# Substitutions in a minibinder against a Saccharopolyspora DUF4232 protein

The target is a DUF4232 domain-containing protein from Saccharopolyspora.

Target sequence: MVVNRHIGTRILQTSAGLLAAGALAGSALPAHAQDAPQPRDPRCHTSQLSGSMSRVDAGAGQRYADLTLTNSSGAYCTLYGYGGMQLVDDAGNPLPTEVTRTDNPGPTLIGLDPGESASASLHWTAVPHEGEGYPCQPTATGLEVIPPDETDWLPVAWTGGAVCGGGAIDESAYHQG

Starting binder, 68 residues: MKEVKELTATMKFYDLDGKLLSELKPDFGYSDEEYAPTDEELIEFAKKKAEFHGIVPYYVDILVEVEQ

This is the structural model for those sequences.
């Protein structure tokens, strides 16, 4: 079932004054033995994560890489499911991006101690689809990633080159690897 | 096994004259209705995106589609 709703609003540019956010000094907490994650454990928020791309495996126009989110905070947190992605060019312009979820693997609850990571397996093509030119679109240099259960994004360098099919990317659920 | 829902928000940014400046289509995954993006969060997302990408819009139109 698809539920549609429409939100229209004015964006008022505000020069809101800088409110000093309290700086939290990071502390080196003792590493815990890894326990099985529990559903009520705190989820990882976007500000607790950093992202990176693996080396891209290429063959026959097919491209594969892992998108890795690392817990760069000082606190244990969990990830569950799929995130979002947006390709951008080197001028910061959004590029067409169409993410399709795969179940290889599907969702599992992942617990991350500080410094631990989870990855989503990505697949895309660098072969223009019918009606596309060559190159199939401006080459992305960045990826803006929305972690599972979050409404904010983090930047990741995109080293995967052209994404054909109007920016079509297959994404697995996040898994430990 | 808990189903993960998908919300796609098509965001169209317009200037004062109604010219389309940019279009984004962020997607969000959520495992519980408590975590579903609210209208206020989507508006804040659009504002942050406009600022980050150097878009100077007068208004934004957000079309939300929820699957599953």
């Amino acid at each position: 079932m698809v539920v549609n709703r429409h939100i229209g609003t004015r964006i008022l540019q505000t020069s809101a004054g800088l409110l000093a956010a309290g700086a939290l000094a990071g502390s080196a907490l003792p590493a815990h033995a890894q326990d099985a994650p529990q559903p009520r454990d705190p989820r990882c928020h976007t500000s607790q994560l950093s992202g990176s791309m693996s080396r891209v495996d290429a063959g026959a126009g097919q491209r594969y890489a892992d998108l890795t989110l690392t817990n760069s905070s000082g606190a244990y947190c969990t990830l569950y499911g799929y995130g979002g992605m947006q390709l951008v060019d080197d001028a910061g312009n959004p590029l067409p991006t169409e993410v399709t979820r795969t179940d290889n693997p599907g969702p599992t609850l992942i617990g991350l101690d500080p410094g631990e990571s989870a990855s989503a397996s990505l697949h895309w093509t660098a072969v223009p689809h019918e009606g596309e030119g060559y190159p199939c679109q401006p080459t992305a240099t960045g990826l803006e990633v929305i972690p599972p259960d979050e409404t904010d994004w983090l930047p990741v360098a995109w080293t995967g080159g052209a994404v054909c099919g109007g920016g079509a990317i297959d994404e697995s659920a996040y898994h430990q690897g | 096994m808990k189903e993960v829902k998908e919300l796609t928000a098509t965001m169209k940014f317009y200037d004062l004259d109604g010219k389309l400046l940019s279009e984004l289509k962020p997607d969000f995954g959520y495992s519980d209705e408590e975590y579903a993006p609210t209208d206020e969060e989507l508006i804040e997302f659009a504002k942050k995106k406009a600022e980050f990408h150097g878009i100077v819009p007068y208004y934004v139109d957000i079309l939300v589609e929820v699957e599953q």

All structures and changes in binding described here are computational predictions, not measurements.

## Step 1: Y35Q/E41Y

With Y35Q/E41Y, predicted affinity decreases sharply from that of the starting design, which stays the baseline. The binder's loop residue Tyr35 rests against target Arg43 and Asp149; glutamine keeps both contacts and adds a hydrogen bond to Arg43. In the binder's helix, Tyr41 retains glutamate's contact with target Thr151 and also hydrogen-bonds to it. These added bonds do not explain the loss, and this step cannot separate the two substitutions.

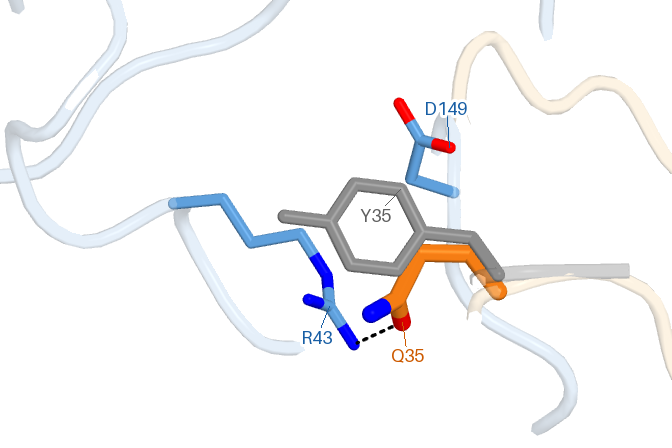
Y35Q beside target Arg43 and Asp149, with the old side chain in gray, the new one in orange and target residues in blue. Dashes in these pictures mark polar contacts in a single prediction; the text goes by what most predictions agree on, which may be fewer bonds.

## Step 2: K49M/H53N

K49M/H53N ranks far lower and is discarded. In the baseline helix, Lys49 forms a salt bridge with target Glu144 and lies against Trp153, while His53 hydrogen-bonds to Glu144 and the Gly92 backbone. The variant cannot be placed reliably on the target. Methionine has no charge and asparagine has less reach, so weakened pairing with Glu144 is a plausible cause.

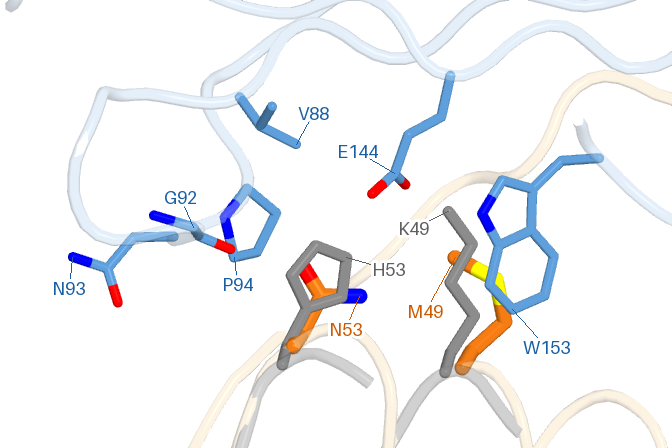
K49M/H53N laid onto the earlier pose, near target Gly92, Glu144 and Trp153.

## Step 3: E41Y

E41Y alone leaves predicted affinity about the same, and the baseline stands. The binder's new tyrosine hydrogen-bonds to target Thr151 and Asp152 without evident benefit. This suggests that the loss in step 1 comes from Y35Q, alone or in combination.

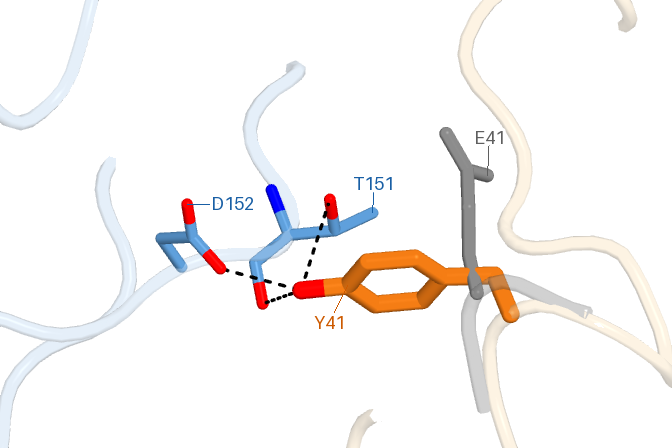
E41Y beside target Thr151 and Asp152.

## Step 4: D27S

The D27S variant ranks level with the baseline and is not kept. Asp27, on a binder strand, hydrogen-bonds to the backbone of target Met85, whereas the shorter serine only grazes that area. The bond appears dispensable.

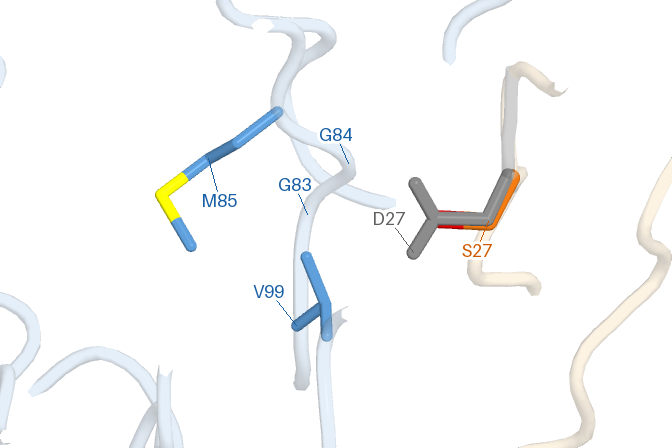
D27S near target Gly83, Gly84, Met85 and Val99.

## Step 5: I43A/F52W

Predicted affinity is essentially unchanged by I43A/F52W, so neither helix substitution is retained. The binder's Ile43 touches target Ile7 and Thr9; in a shifted pose, alanine meets Arg5 instead. Binder Trp52 preserves phenylalanine's contact with target Trp153 and adds a hydrogen bond to Glu144. Several contacts with target Ile11 disappear, so gains and losses may cancel.

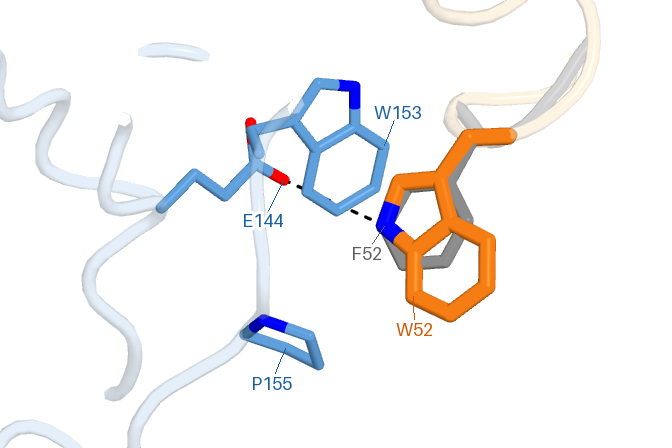
F52W near target Glu144, Trp153 and Pro155, with the old binder laid onto the new pose.

## Step 6: Y30D/Y35K

Y30D/Y35K brings a large decrease in predicted affinity and is set aside. In the baseline, binder Tyr30 brushes target Asp149, and binder Tyr35 lies against Arg43 and Asp149. The variant has no dependable pose to inspect. It removes two aromatic rings and could put like charges together, binder Asp30 near target Asp149 and binder Lys35 near target Arg43, but either substitution might be responsible.

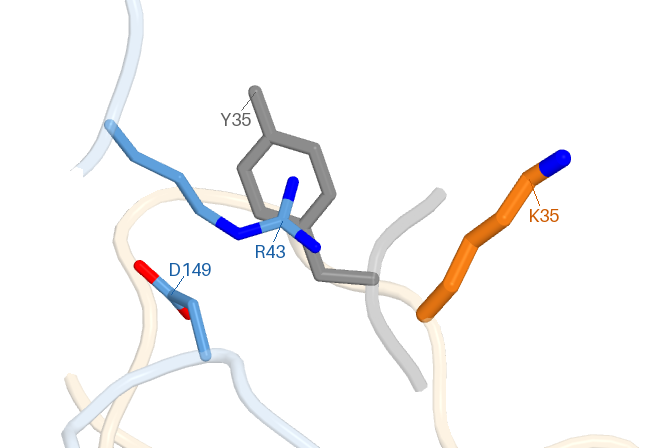
Y35K laid onto the earlier pose, beside target Arg43 and Asp149.

## Step 7: L7I/K25R

Predicted affinity is lower with L7I/K25R, which is not adopted. On the binder's first strand, Leu7 has only a glancing contact with target Arg5, and isoleucine has no stable partner. Arginine at binder loop position 25 maintains lysine's salt bridge with target Glu98. These small differences offer no clear explanation.

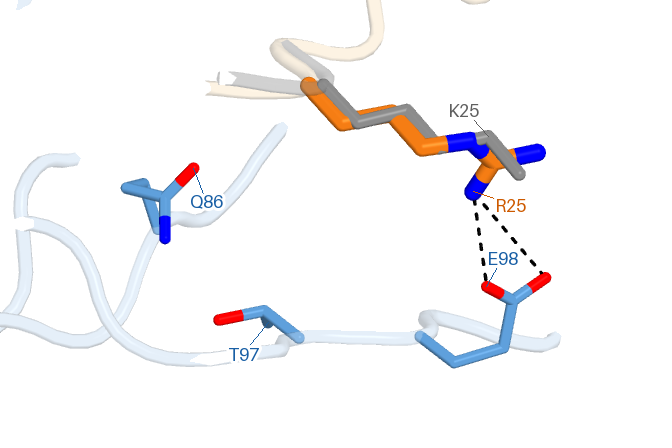
K25R near target Gln86, Thr97 and Glu98.

## Step 8: Y35H

Y35H ranks lower, leaving the starting design as the baseline. The binder's histidine still touches target Arg43 and Asp149 and now hydrogen-bonds to both. Every variant that replaces Tyr35 has lost ground, and this one isolates the position. Tyrosine's larger aromatic surface probably suits this charged pair better than extra polar bonds do.

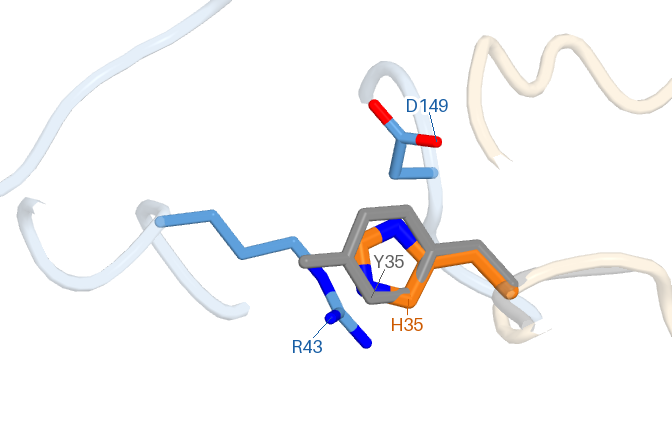
Y35H beside target Arg43 and Asp149.

## Step 9: S22H/P57N

With S22H/P57N, predicted affinity increases, and the variant becomes the baseline. Ser22, on a binder strand, scarcely reaches target Pro94, while histidine's ring settles against it. In a binder loop, Pro57 touches target Ile11 and its replacement meets Leu12.

Elsewhere, binder Asp27 gains a salt bridge with target Arg101, while binder Lys2 and Val4 lose contacts around target Tyr80. Better coverage of Pro94 may help, but neither substitution can be credited alone.

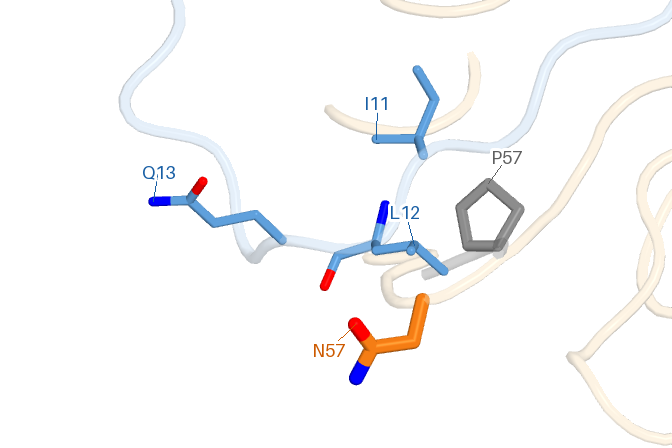
P57N near target Ile11, Leu12 and Gln13, with the old binder laid onto the new pose.

## Step 10: L16M/V56I

L16M/V56I makes no appreciable difference to predicted affinity and is dropped. Binder Met16 touches target Leu12 just as leucine does. At binder position 56, a faint contact with target Thr14 becomes a faint one with Gln13. Both loop positions stay hydrophobic and cover little that is new.

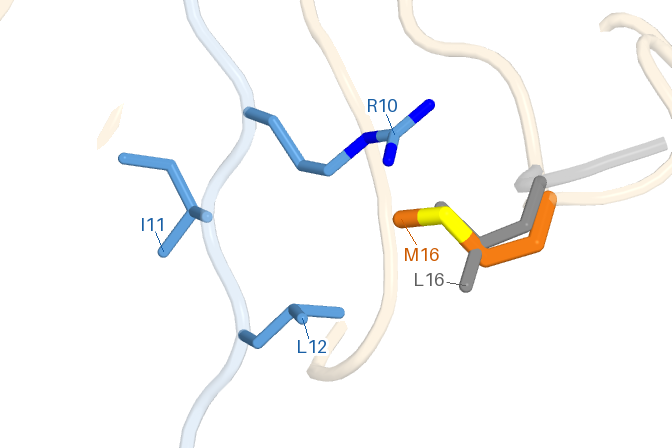
L16M near target Arg10, Ile11 and Leu12.

## Step 11: M1N/E65T

M1N/E65T ranks about the same, so the baseline holds. The binder's terminal Met1 only skims target Asp103, and asparagine finds no lasting partner. On the binder's last strand, replacing Glu65 with threonine trades contact with target Val2 for a hydrogen bond to Asn4, apparently an even exchange.

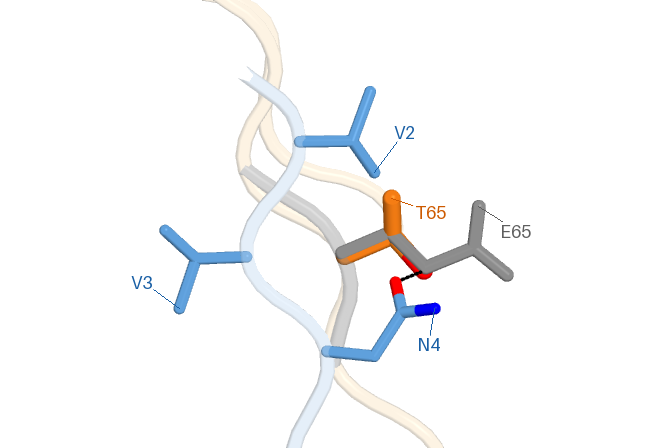
E65T near target Val2, Val3 and Asn4.

## Step 12: D39S/Q68N

Predicted affinity holds steady with D39S/Q68N, which is not carried forward. Asp39 in the binder's helix forms a salt bridge with target Arg5 and touches Ile7; serine only brushes them. Binder residue 68 remains marginally in contact with target Met1. The salt bridge seems to contribute little.

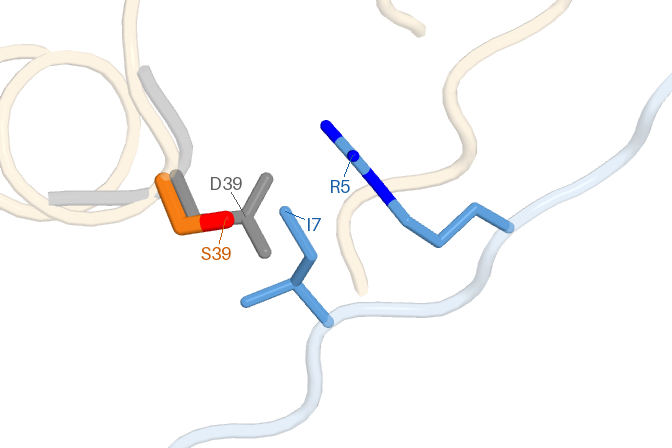
D39S near target Arg5 and Ile7.

## Step 13: F28H

Predicted affinity decreases with F28H, and phenylalanine stays. On a binder strand, both rings lie against target Ile146 and Thr151, but histidine is smaller and more polar, probably a poorer match for isoleucine's hydrocarbon surface. The neighboring binder Asp27 also loses its contacts with target Met85, Val99 and Arg101.

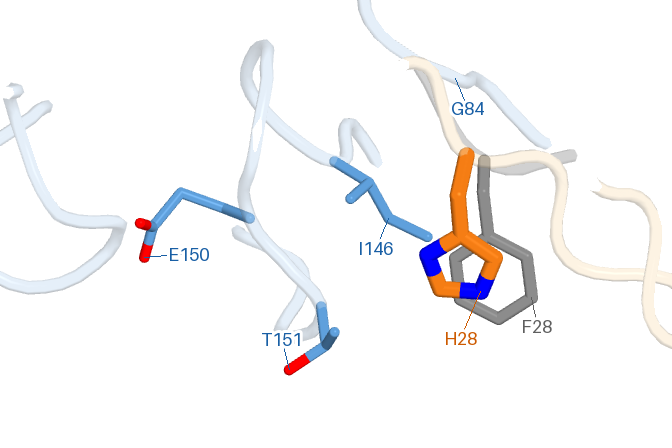
F28H near target Gly84, Ile146, Glu150 and Thr151.

## Step 14: G29Y

G29Y ranks higher and joins S22H/P57N in the baseline. With no side chain, the binder's strand residue Gly29 makes only slight contacts. Tyrosine spreads across target Tyr82, Gly83, Gly84 and Arg101, and its backbone hydrogen-bonds to that of Asp149. The two target glycines likely leave room for a broad ring to sit close to the main chain.

Binder Lys2 and Val4 also regain their contacts around target Tyr80, although binder Asp27 loses several of its own.

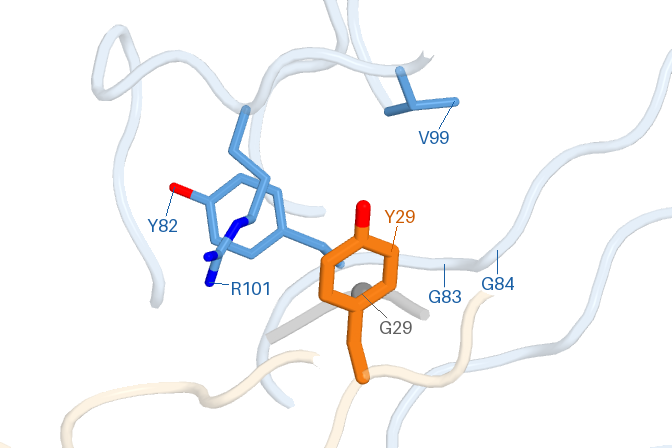
G29Y near target Tyr82, Gly83, Gly84, Val99 and Arg101.

## Step 15: D39P/K47D

For D39P/K47D, predicted affinity is lower, and the pair is rejected. Proline gives up binder Asp39's salt bridge with target Arg5, while aspartate forms one from binder position 47, where lysine has no steady partner. The pose shifts, and binder Lys2 and Val4 lose contacts with target Tyr80. Since step 12 tolerates losing the original bridge, likelier causes are proline's constraint on the helix or the charge reversal at 47.

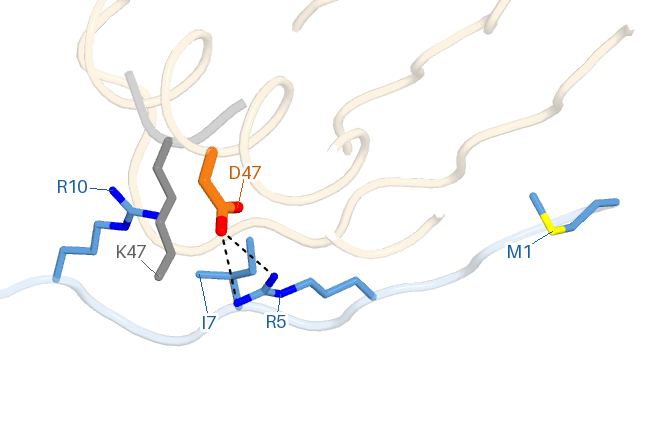
K47D near target Met1, Arg5, Ile7 and Arg10.

## Step 16: D39R

D39R leaves the ranking practically unchanged and is not kept. In a shifted pose, the binder's arginine hydrogen-bonds to target Thr9, replacing aspartate's salt bridge with Arg5. Tolerance of the opposite charge supports the inference that this position does not need an acid.

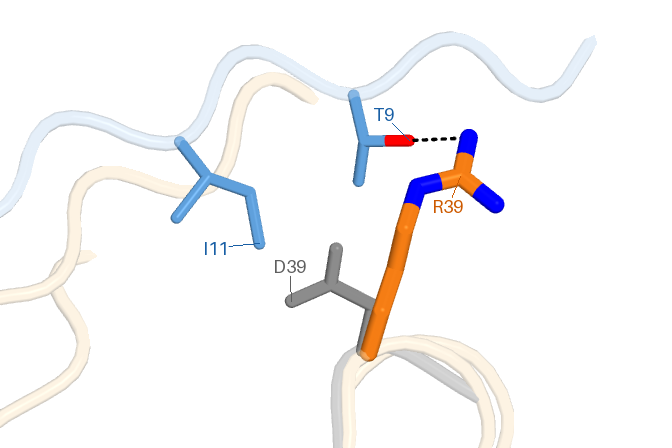
D39R near target Thr9 and Ile11, with the old binder laid onto the new pose.

## Step 17: L63T/V66L

Predicted affinity stays comparable with L63T/V66L, so the baseline is retained. On the binder's last strand, threonine loosens Leu63's contact with target His6. Binder Leu66 touches target Val3 and pairs with its backbone, where valine has no consistent contact. The two effects may offset each other.

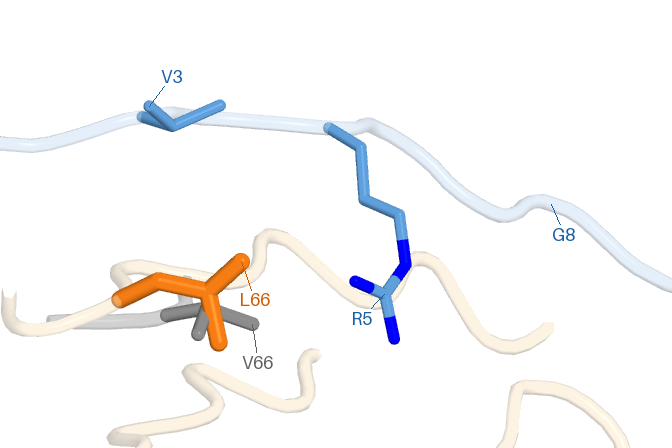
V66L near target Val3, Arg5 and Gly8.

## The resulting design

The best design carries S22H/G29Y/P57N. Its predicted affinity is far higher than that of the starting binder, and its interface is modelled with confidence.

Final sequence: MKEVKELTATMKFYDLDGKLLHELKPDFYYSDEEYAPTDEELIEFAKKKAEFHGIVNYYVDILVEVEQ

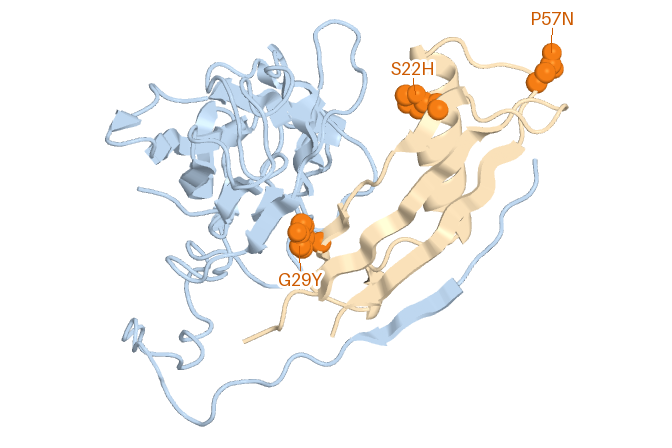
The final complex, with the target in pale blue, the binder in pale orange and the side chains that differ from the start as orange spheres.

## What the predictions favor against this target

The predictions favor aromatic side chains at the heart of the binder's interface: Tyr29 over target Tyr82, Gly83, Gly84 and Arg101, Phe28 against Ile146 and Thr151, and Tyr35 against Arg43 and Asp149. Binder His22, beside target Pro94, is favored together with Asn57, though their separate contributions are unknown.

In the binder's helix, Lys49 and His53 are best kept, with the lysine providing a positive charge for target Glu144. The model also places binder Phe45 and Lys48 against target Trp153, Ser31 beside Asp149, and Lys2 and Val4 against Tyr80, although none of these is varied.

The changes to avoid are smaller, more polar replacements for binder Phe28 or Tyr35, and the pairs K49M/H53N, L7I/K25R and D39P/K47D. Extra hydrogen bonds alone bring no reliable gain, and most substitutions facing the target's N-terminal segment have little effect. The clearest single gain in predicted affinity comes from placing an aromatic ring where the binder had no side chain.